The target is a DUF386 domain-containing protein from Carboxylicivirga: MAIIGTLSTIKDQANNTLFQKAINYLSTTDLDSIFEKVSTNKTVEVEIDGRDSFAIFQTYETKPIAEANMEGHKKYIDIQYIHSGVEQILVAPNSRIIKEGEYDKDKDLHFSKVADYSNFRMNTGMACILYPEDLHAPCISIDAPTKVEKIVIKVAIK

The starting nanobody, numbered sequentially along the chain: QLQLVESGGGLVQAGGSLRLSCTASGRTLTMGWFRQGPGKEREFVASINLFNGNAYYADSVKGRFTISRDNAKNTLYLQMNSLKSEDTAVYYCAKISIPIIDDDGPILYRIDVWGKGTRVTVSS

Co-folded model of the target and the binder:
Amino acid sequence: MAIIGTLSTIKDQANNTLFQKAINYLSTTDLDSIFEKVSTNKTVEVEIDGRDSFAIFQTYETKPIAEANMEGHKKYIDIQYIHSGVEQILVAPNSRIIKEGEYDKDKDLHFSKVADYSNFRMNTGMACILYPEDLHAPCISIDAPTKVEKIVIKVAIK
Amino acid sequence: QLQLVESGGGLVQAGGSLRLSCTASGRTLTMGWFRQGPGKEREFVASINLFNGNAYYADSVKGRFTISRDNAKNTLYLQMNSLKSEDTAVYYCAKISIPIIDDDGPILYRIDVWGKGTRVTVSS
Repeated sequence: MAIIGTLSTIKDQANNTLFQKAINYLSTTDLDSIFEKVSTNKTVEVEIDGRDSFAIFQTYETKPIAEANMEGHKKYIDIQYIHSGVEQILVAPNSRIIKEGEYDKDKDLHFSKVADYSNFRMNTGMACILYPEDLHAPCISIDAPTKVEKIVIKVAIK
Repeated sequence: QLQLVESGGGLVQAGGSLRLSCTASGRTLTMGWFRQGPGKEREFVASINLFNGNAYYADSVKGRFTISRDNAKNTLYLQMNSLKSEDTAVYYCAKISIPIIDDDGPILYRIDVWGKGTRVTVSS
């Protein structure tokens, strides 16, 4: 099950030292300065611990739920943090998969059809931790497309 | 600290092919190839995210060059096909930090480590 909350609440609940390193990065870094360099539909990628932990800074407009595609990962955990804006994320456990797509090991990515899902509102300052069993479709509009500044931290599963 | 060792440079006729390799001593996220032709400044050729394999190319090499990786060996490759005389340069492997990327490749980046370079000469 995904862990969803404010950054401070997740900091209290994240017992894994690797998640603590990611949360410390979010708490201590001048994120505004980095986002000045991230124009709409562009990304910035920053190492925290090489390929074992890194941050992806993204600026985009949210998309309609009709365009949602449930994705999953096998080698990495996602920590998704909303720096500004608001979006929905759809989440479903892998037990809800009705048709699993082919896994792309180069991108650590599969797309799957699910029987049902939960919708979560992700406000500014909220984060979610998504394990390999947590299929998700992020970047979904609440009502109309809006601009979001988001950080996805990838954490390798040892 | 991080070491980058290029190989595979040489002399090749126009229209020919060459494969460059770069072995890194550590696990890095983003790497790329740069080149410096005679009397020119060093320019971007290609980059790759070693996590997901996403690759970006300079316009001058799109469709002719392919960047790839073997993460088990910490090795970066540049396959260069349909070589032209203007491809003559010293080619440098590089570790890239804080890349700002659009559809056309890195916009703003810092080069943390340069390789020593490998010379490619394309004869007519």

Every structure and change in binding that follows was computed by a model, and none was measured.

Round one tried Leu50Lys + Lys95Tyr. The binder's Leu50 rested against the target's Arg51, and its Lys95 formed a salt bridge with the target's Glu47. Per the model, the pair probably lowered affinity, so the starting design remained our incumbent, the best design so far. No reliable complex emerged, but chemistry suggests two problems: one mutation put a positive charge beside an arginine, and the other took one away from a glutamate.

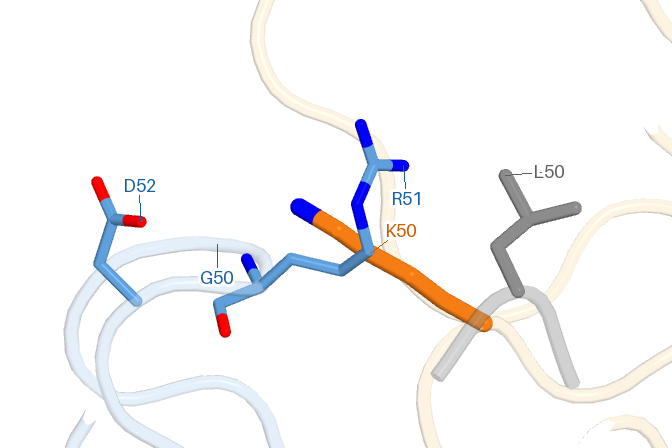
Leu50Lys overlaid on the earlier pose, with the old side chain in gray, the new one in orange, and target Gly50, Arg51 and Asp52 in blue. These views use one predicted model apiece and draw its polar contacts as dashes; the text follows the consensus of the predictions, so the two can differ.

Round two brought Phe51Gln + Ile101Leu. The binder's Phe51 sat among target Phe54, Tyr76, Asp108 and Lys154, while Ile101 made a backbone-to-backbone hydrogen bond with Thr43 on a target strand. Predicted binding was weaker, and the incumbent stayed. The model could not place this variant with confidence. A polar, flexible glutamine may be a poor substitute for a ring among aromatic neighbors, though the leucine could have contributed.

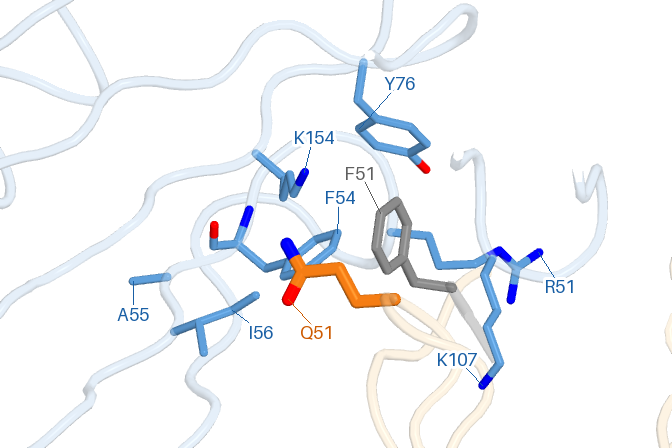
Phe51Gln overlaid on the earlier pose, near target Phe54, Tyr76 and Lys154.

In round three came Thr28Arg + Phe51Trp. Binder Thr28 had a backbone hydrogen bond to target Arg51, and Phe51 occupied that partly aromatic patch. The variant showed a predicted loss of affinity relative to the incumbent and was dropped. Its binding geometry was uncertain. Tryptophan is aromatic but may have been too bulky, and the new arginine may have been repelled by the target's own.

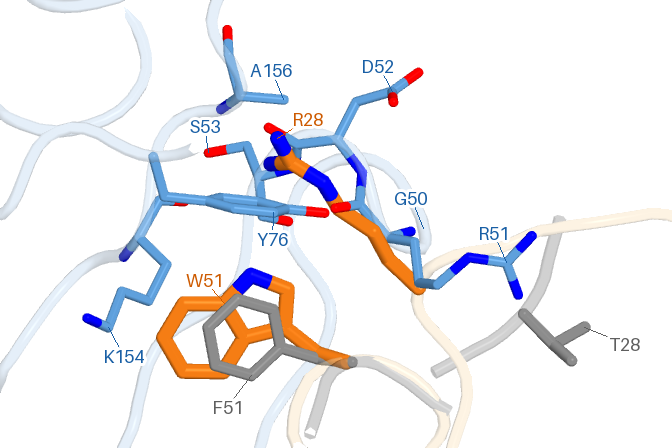
Thr28Arg + Phe51Trp overlaid on the earlier pose, near target Arg51, Asp52, Tyr76 and Lys154.

Round four was Leu29Lys + Ile98Lys. Binder Leu29 lay against target Glu47 and Phe54, with a backbone hydrogen bond to the glutamate, whereas Ile98 only grazed target Val44 and Glu45. The takeaway: modelled binding deteriorated, and neither mutation was kept. There was no trustworthy structure to inspect. You might expect lysines to suit nearby glutamates, but losing hydrophobic contact and partly burying a charge can cost more than the attraction returns.

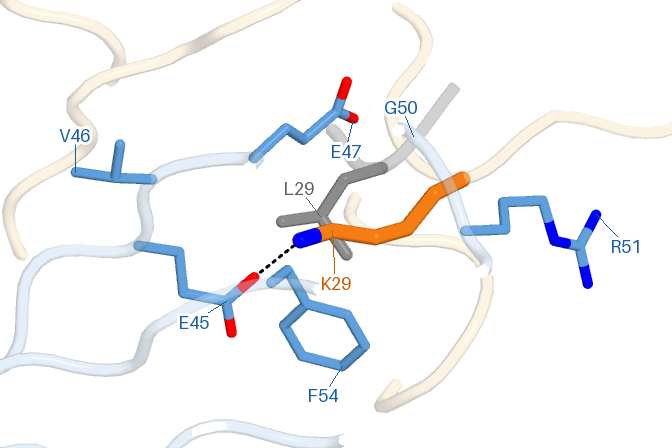
Leu29Lys with target Glu45, Glu47, Arg51 and Phe54.

Round five combined Asn49Tyr + Phe51Val, changing the binder's hydrogen-bond partner for target Glu45 and the ring that met target Phe54 and Tyr76. By the model's account, affinity probably fell, and the incumbent held. The placement was unresolved, so we can only infer that tyrosine was too long for the asparagine's job, that valine was too small for the ring's, or both.

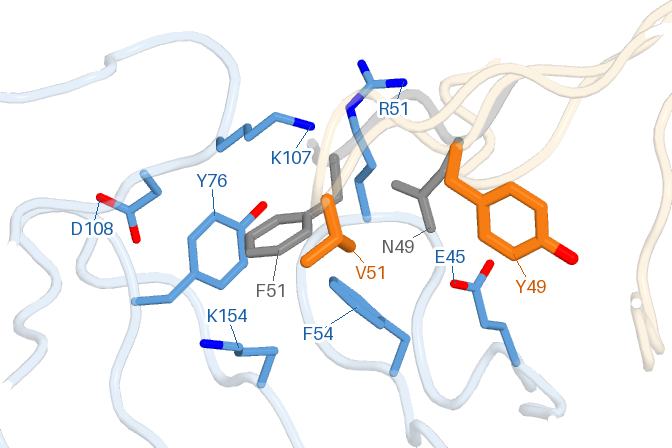
Asn49Tyr + Phe51Val overlaid on the earlier pose, near target Glu45, Phe54, Tyr76 and Asp108.

Round six tested Thr28Gln + Phe51Gln, at the binder's backbone link to target Arg51 and again at the aromatic patch. Computed binding came out weaker, and the pair was set aside. The model found no convincing arrangement. Glutamine at binder position 51 had now appeared in two losing pairs, which cast suspicion on it without isolating its effect.

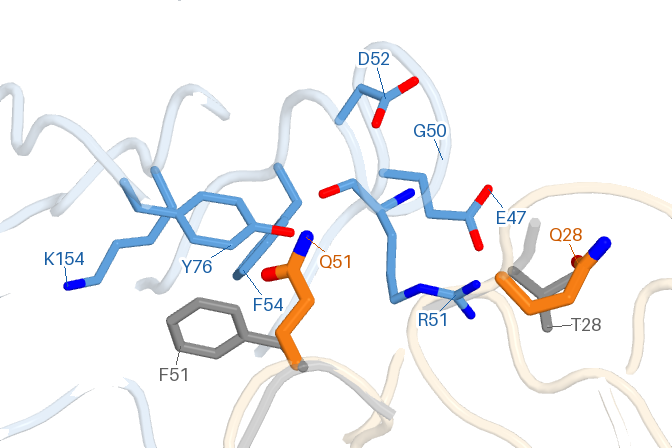
Thr28Gln + Phe51Gln overlaid on the earlier pose, near target Arg51, Phe54 and Tyr76.

Round seven made Asn52Lys + Ile101Asn. Binder Asn52 touched Lys107 in a target loop, and Ile101 paired its backbone with target Thr43. The prediction was a loss of affinity against the incumbent, which stayed. No dependable pose came back. Lysine beside lysine suggests repulsion, and asparagine favors an extended strand less than isoleucine does, which might have loosened the backbone pairing.

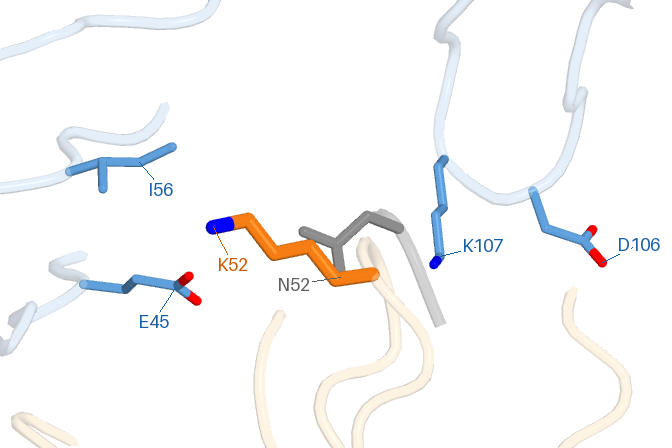
Asn52Lys with target Glu45, Ile56, Asp106 and Lys107.

Round eight was a single mutation, Asn49Val, at the binder residue that hydrogen-bonded to target Glu45. The verdict was that predicted binding worsened, so asparagine remained. Although the complex was again uncertain, this loss belonged to one position. Valine's side chain cannot make a hydrogen bond, and the likely reading is that the glutamate needed its polar partner.

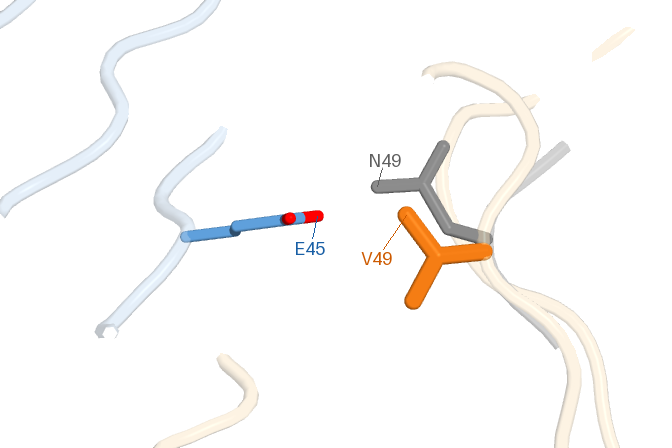
Asn49Val beside target Glu45.

Round nine tried Ser97Val, at a binder position with no consistent target contact. Per the model, it probably boosted affinity, and the variant became the incumbent. The valine had no consistent contact either. Elsewhere, binder Ile100 and Ile107 settled against target Lys42 as binder Asp102 left it. Contacts at the mutated site do not explain the gain, but valine's preference for extended backbones may have helped shape this long loop.

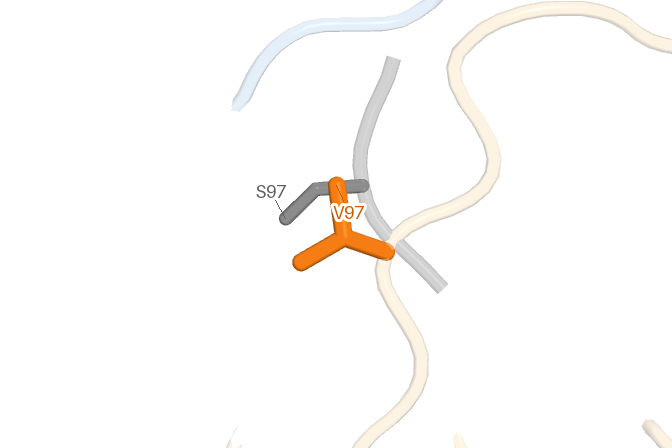
Ser97Val, with no target residue near enough to be drawn.

Round ten added Leu50Phe + Pro99Ser to that design. Binder Leu50 leaned on target Arg51, and Pro99 only brushed target Thr43, Val44 and Glu45. Predicted binding was far stronger, and both mutations were carried forward.

Ser99 now made a backbone-to-backbone hydrogen bond with target Glu45, and Phe50 kept the contact with Arg51. Binder Leu29 and Asn71 also closed in on that arginine, Asn71 adding a backbone hydrogen bond. Meanwhile, binder Arg27 lost its backbone bond to it, and Ile100 left target Lys42. Why the gain? Proline has no backbone NH, so replacing it plausibly let the loop pair better with the target strand. An aromatic ring also suits arginine's flat charged group. Because the mutations came together, we cannot divide the credit.

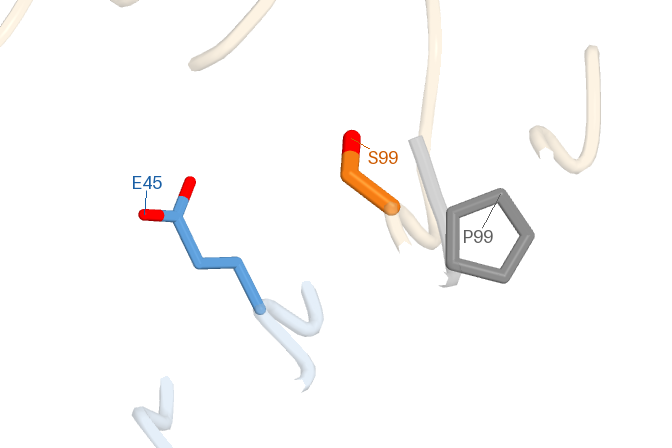
Pro99Ser beside target Glu45.

Round eleven was Thr28Trp + Ile100Glu. Binder Thr28 held its backbone bond to target Arg51, and Ile100 lay against Lys37 on a target helix. The variant showed a large predicted loss of affinity and was discarded. Yet Trp28 kept the backbone bond, and Glu100 kept its contact with Lys37 and even added a salt bridge. The whole binder shifted, however: Leu29 lost its backbone bond to target Glu47, and Asn71 lost its hold on target Arg51. Those losses probably outweighed the new charge pair, whichever mutation caused the shift.

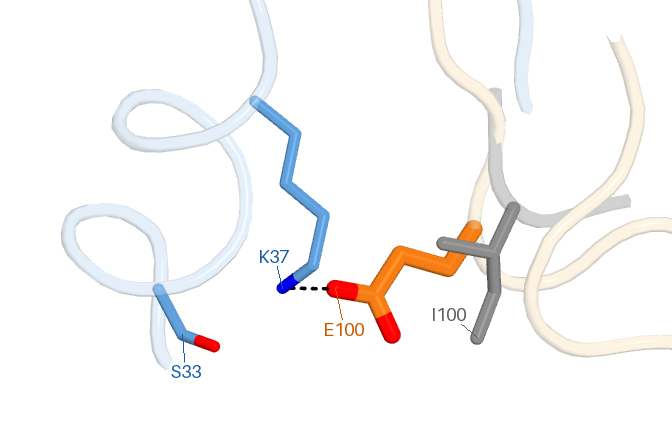
Ile100Glu near target Ser33 and Lys37, with the old binder overlaid on the new pose.

Round twelve tested Phe51Tyr alone. In the incumbent, this ring touched target Phe54, Tyr76 and Asp108. The takeaway: modelled binding held about steady, and phenylalanine stayed. Tyrosine kept those neighbors and reached target Lys154, touching it and forming a hydrogen bond. Binder Arg27 regained its backbone bond to target Arg51, while Leu29 lost its own to target Glu47. The shared ring seems to have been what mattered, with the other changes roughly cancelling.

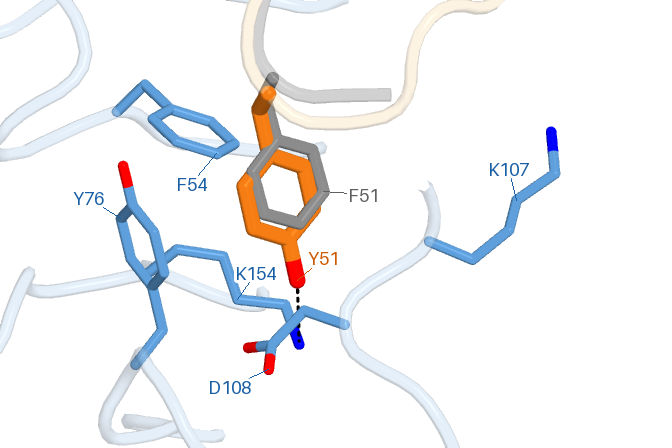
Phe51Tyr among target Phe54, Tyr76, Asp108 and Lys154.

Round thirteen paired Phe51Ile + Ser99Asp, changing the same ring and the binder residue whose backbone bonded to target Glu45. According to the model, affinity probably dropped sharply, and the incumbent stood. The variant had no well-defined placement. Isoleucine is hydrophobic but lacks a flat aromatic face, and aspartate would bring a negative charge close to a glutamate. Either could have been responsible.

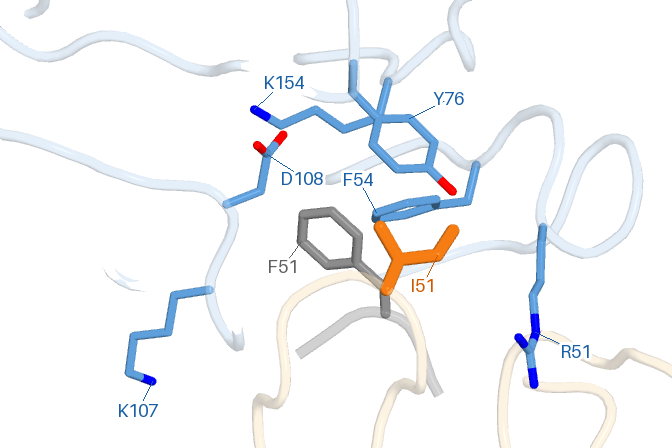
Phe51Ile with target Phe54, Tyr76, Asp108 and Lys154.

Round fourteen made Ser99Ala, removing the hydroxyl from the binder residue paired with target Glu45. Predicted binding was about the same, so serine was retained. Alanine made the same backbone-to-backbone bond. That suggests the hydroxyl contributed little and that this position worked mainly through its backbone.

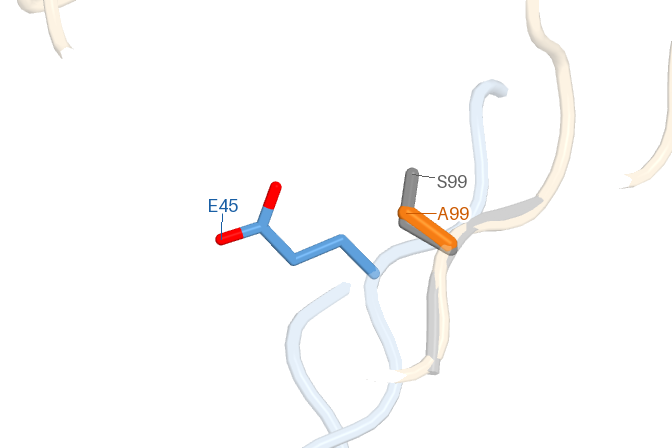
Ser99Ala beside target Glu45.

Round fifteen tried Arg27Thr + Pro106Leu. Binder Arg27 formed a salt bridge with target Asp52 but also pressed against the like-charged target Arg51, while binder Pro106 had no lasting target contact. The variant showed a predicted gain in affinity and replaced the incumbent. Thr27 still touched Arg51 and hydrogen-bonded to its backbone, and Leu106 found no regular partner. Binder Ile100 returned to target Lys42, while Leu29 lost its packing against Arg51, and Val97 lost packing it had by then acquired against target Glu47. Relief of repulsion may have been worth more than the salt bridge, though an effect of Leu106 on loop shape cannot be excluded.

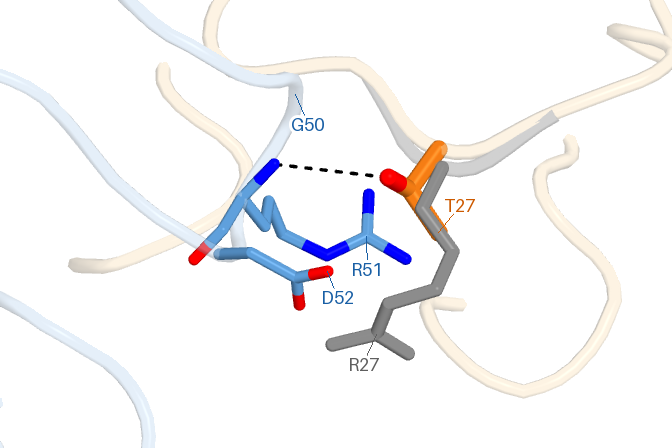
Arg27Thr with target Gly50, Arg51 and Asp52.

The best design overall carried Arg27Thr + Leu50Phe + Ser97Val + Pro99Ser + Pro106Leu. Its interface was modelled with confidence, and its predicted binding was far better than that of the start.

Its sequence: QLQLVESGGGLVQAGGSLRLSCTASGTTLTMGWFRQGPGKEREFVASINFFNGNAYYADSVKGRFTISRDNAKNTLYLQMNSLKSEDTAVYYCAKIVISIIDDDGLILYRIDVWGKGTRVTVSS

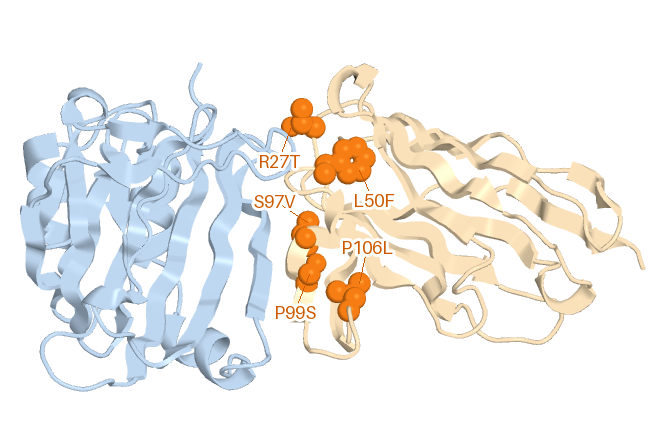
The whole final complex, with the target in pale blue, the binder in pale orange, and side chains that differ from the start as orange spheres.

So what does this target want from a binder? The predictions favored backbone pairing along its strand, with binder Val97, Ser99 and Ile101 bonded to target Glu47, Glu45 and Thr43, respectively. That meant a strand-friendly valine at 97 and a small residue, serine or alanine, at 99. Binder Asn49 supplied a hydrogen bond to Glu45 and Lys95 a positive charge for Glu47, while Ile100 lay against target Lys37, Lys42 and Val44.

They also favored phenylalanine or tyrosine at binder position 51, facing target Phe54 and Tyr76, with the hydrophobic Leu29 also meeting Phe54. Around target Arg51, the best design used uncharged partners: Thr27, Thr28, Asn71, Asn74 and the aromatic Phe50.

The warnings came mostly from paired mutations and are less certain. The predictions argued against positive charges near target Arg51 or Lys107, proline or aspartate at binder position 99, and a larger or nonaromatic side chain at binder position 51. They also favored preserving the backbone hydrogen bonds and the overall pose over collecting an extra salt bridge.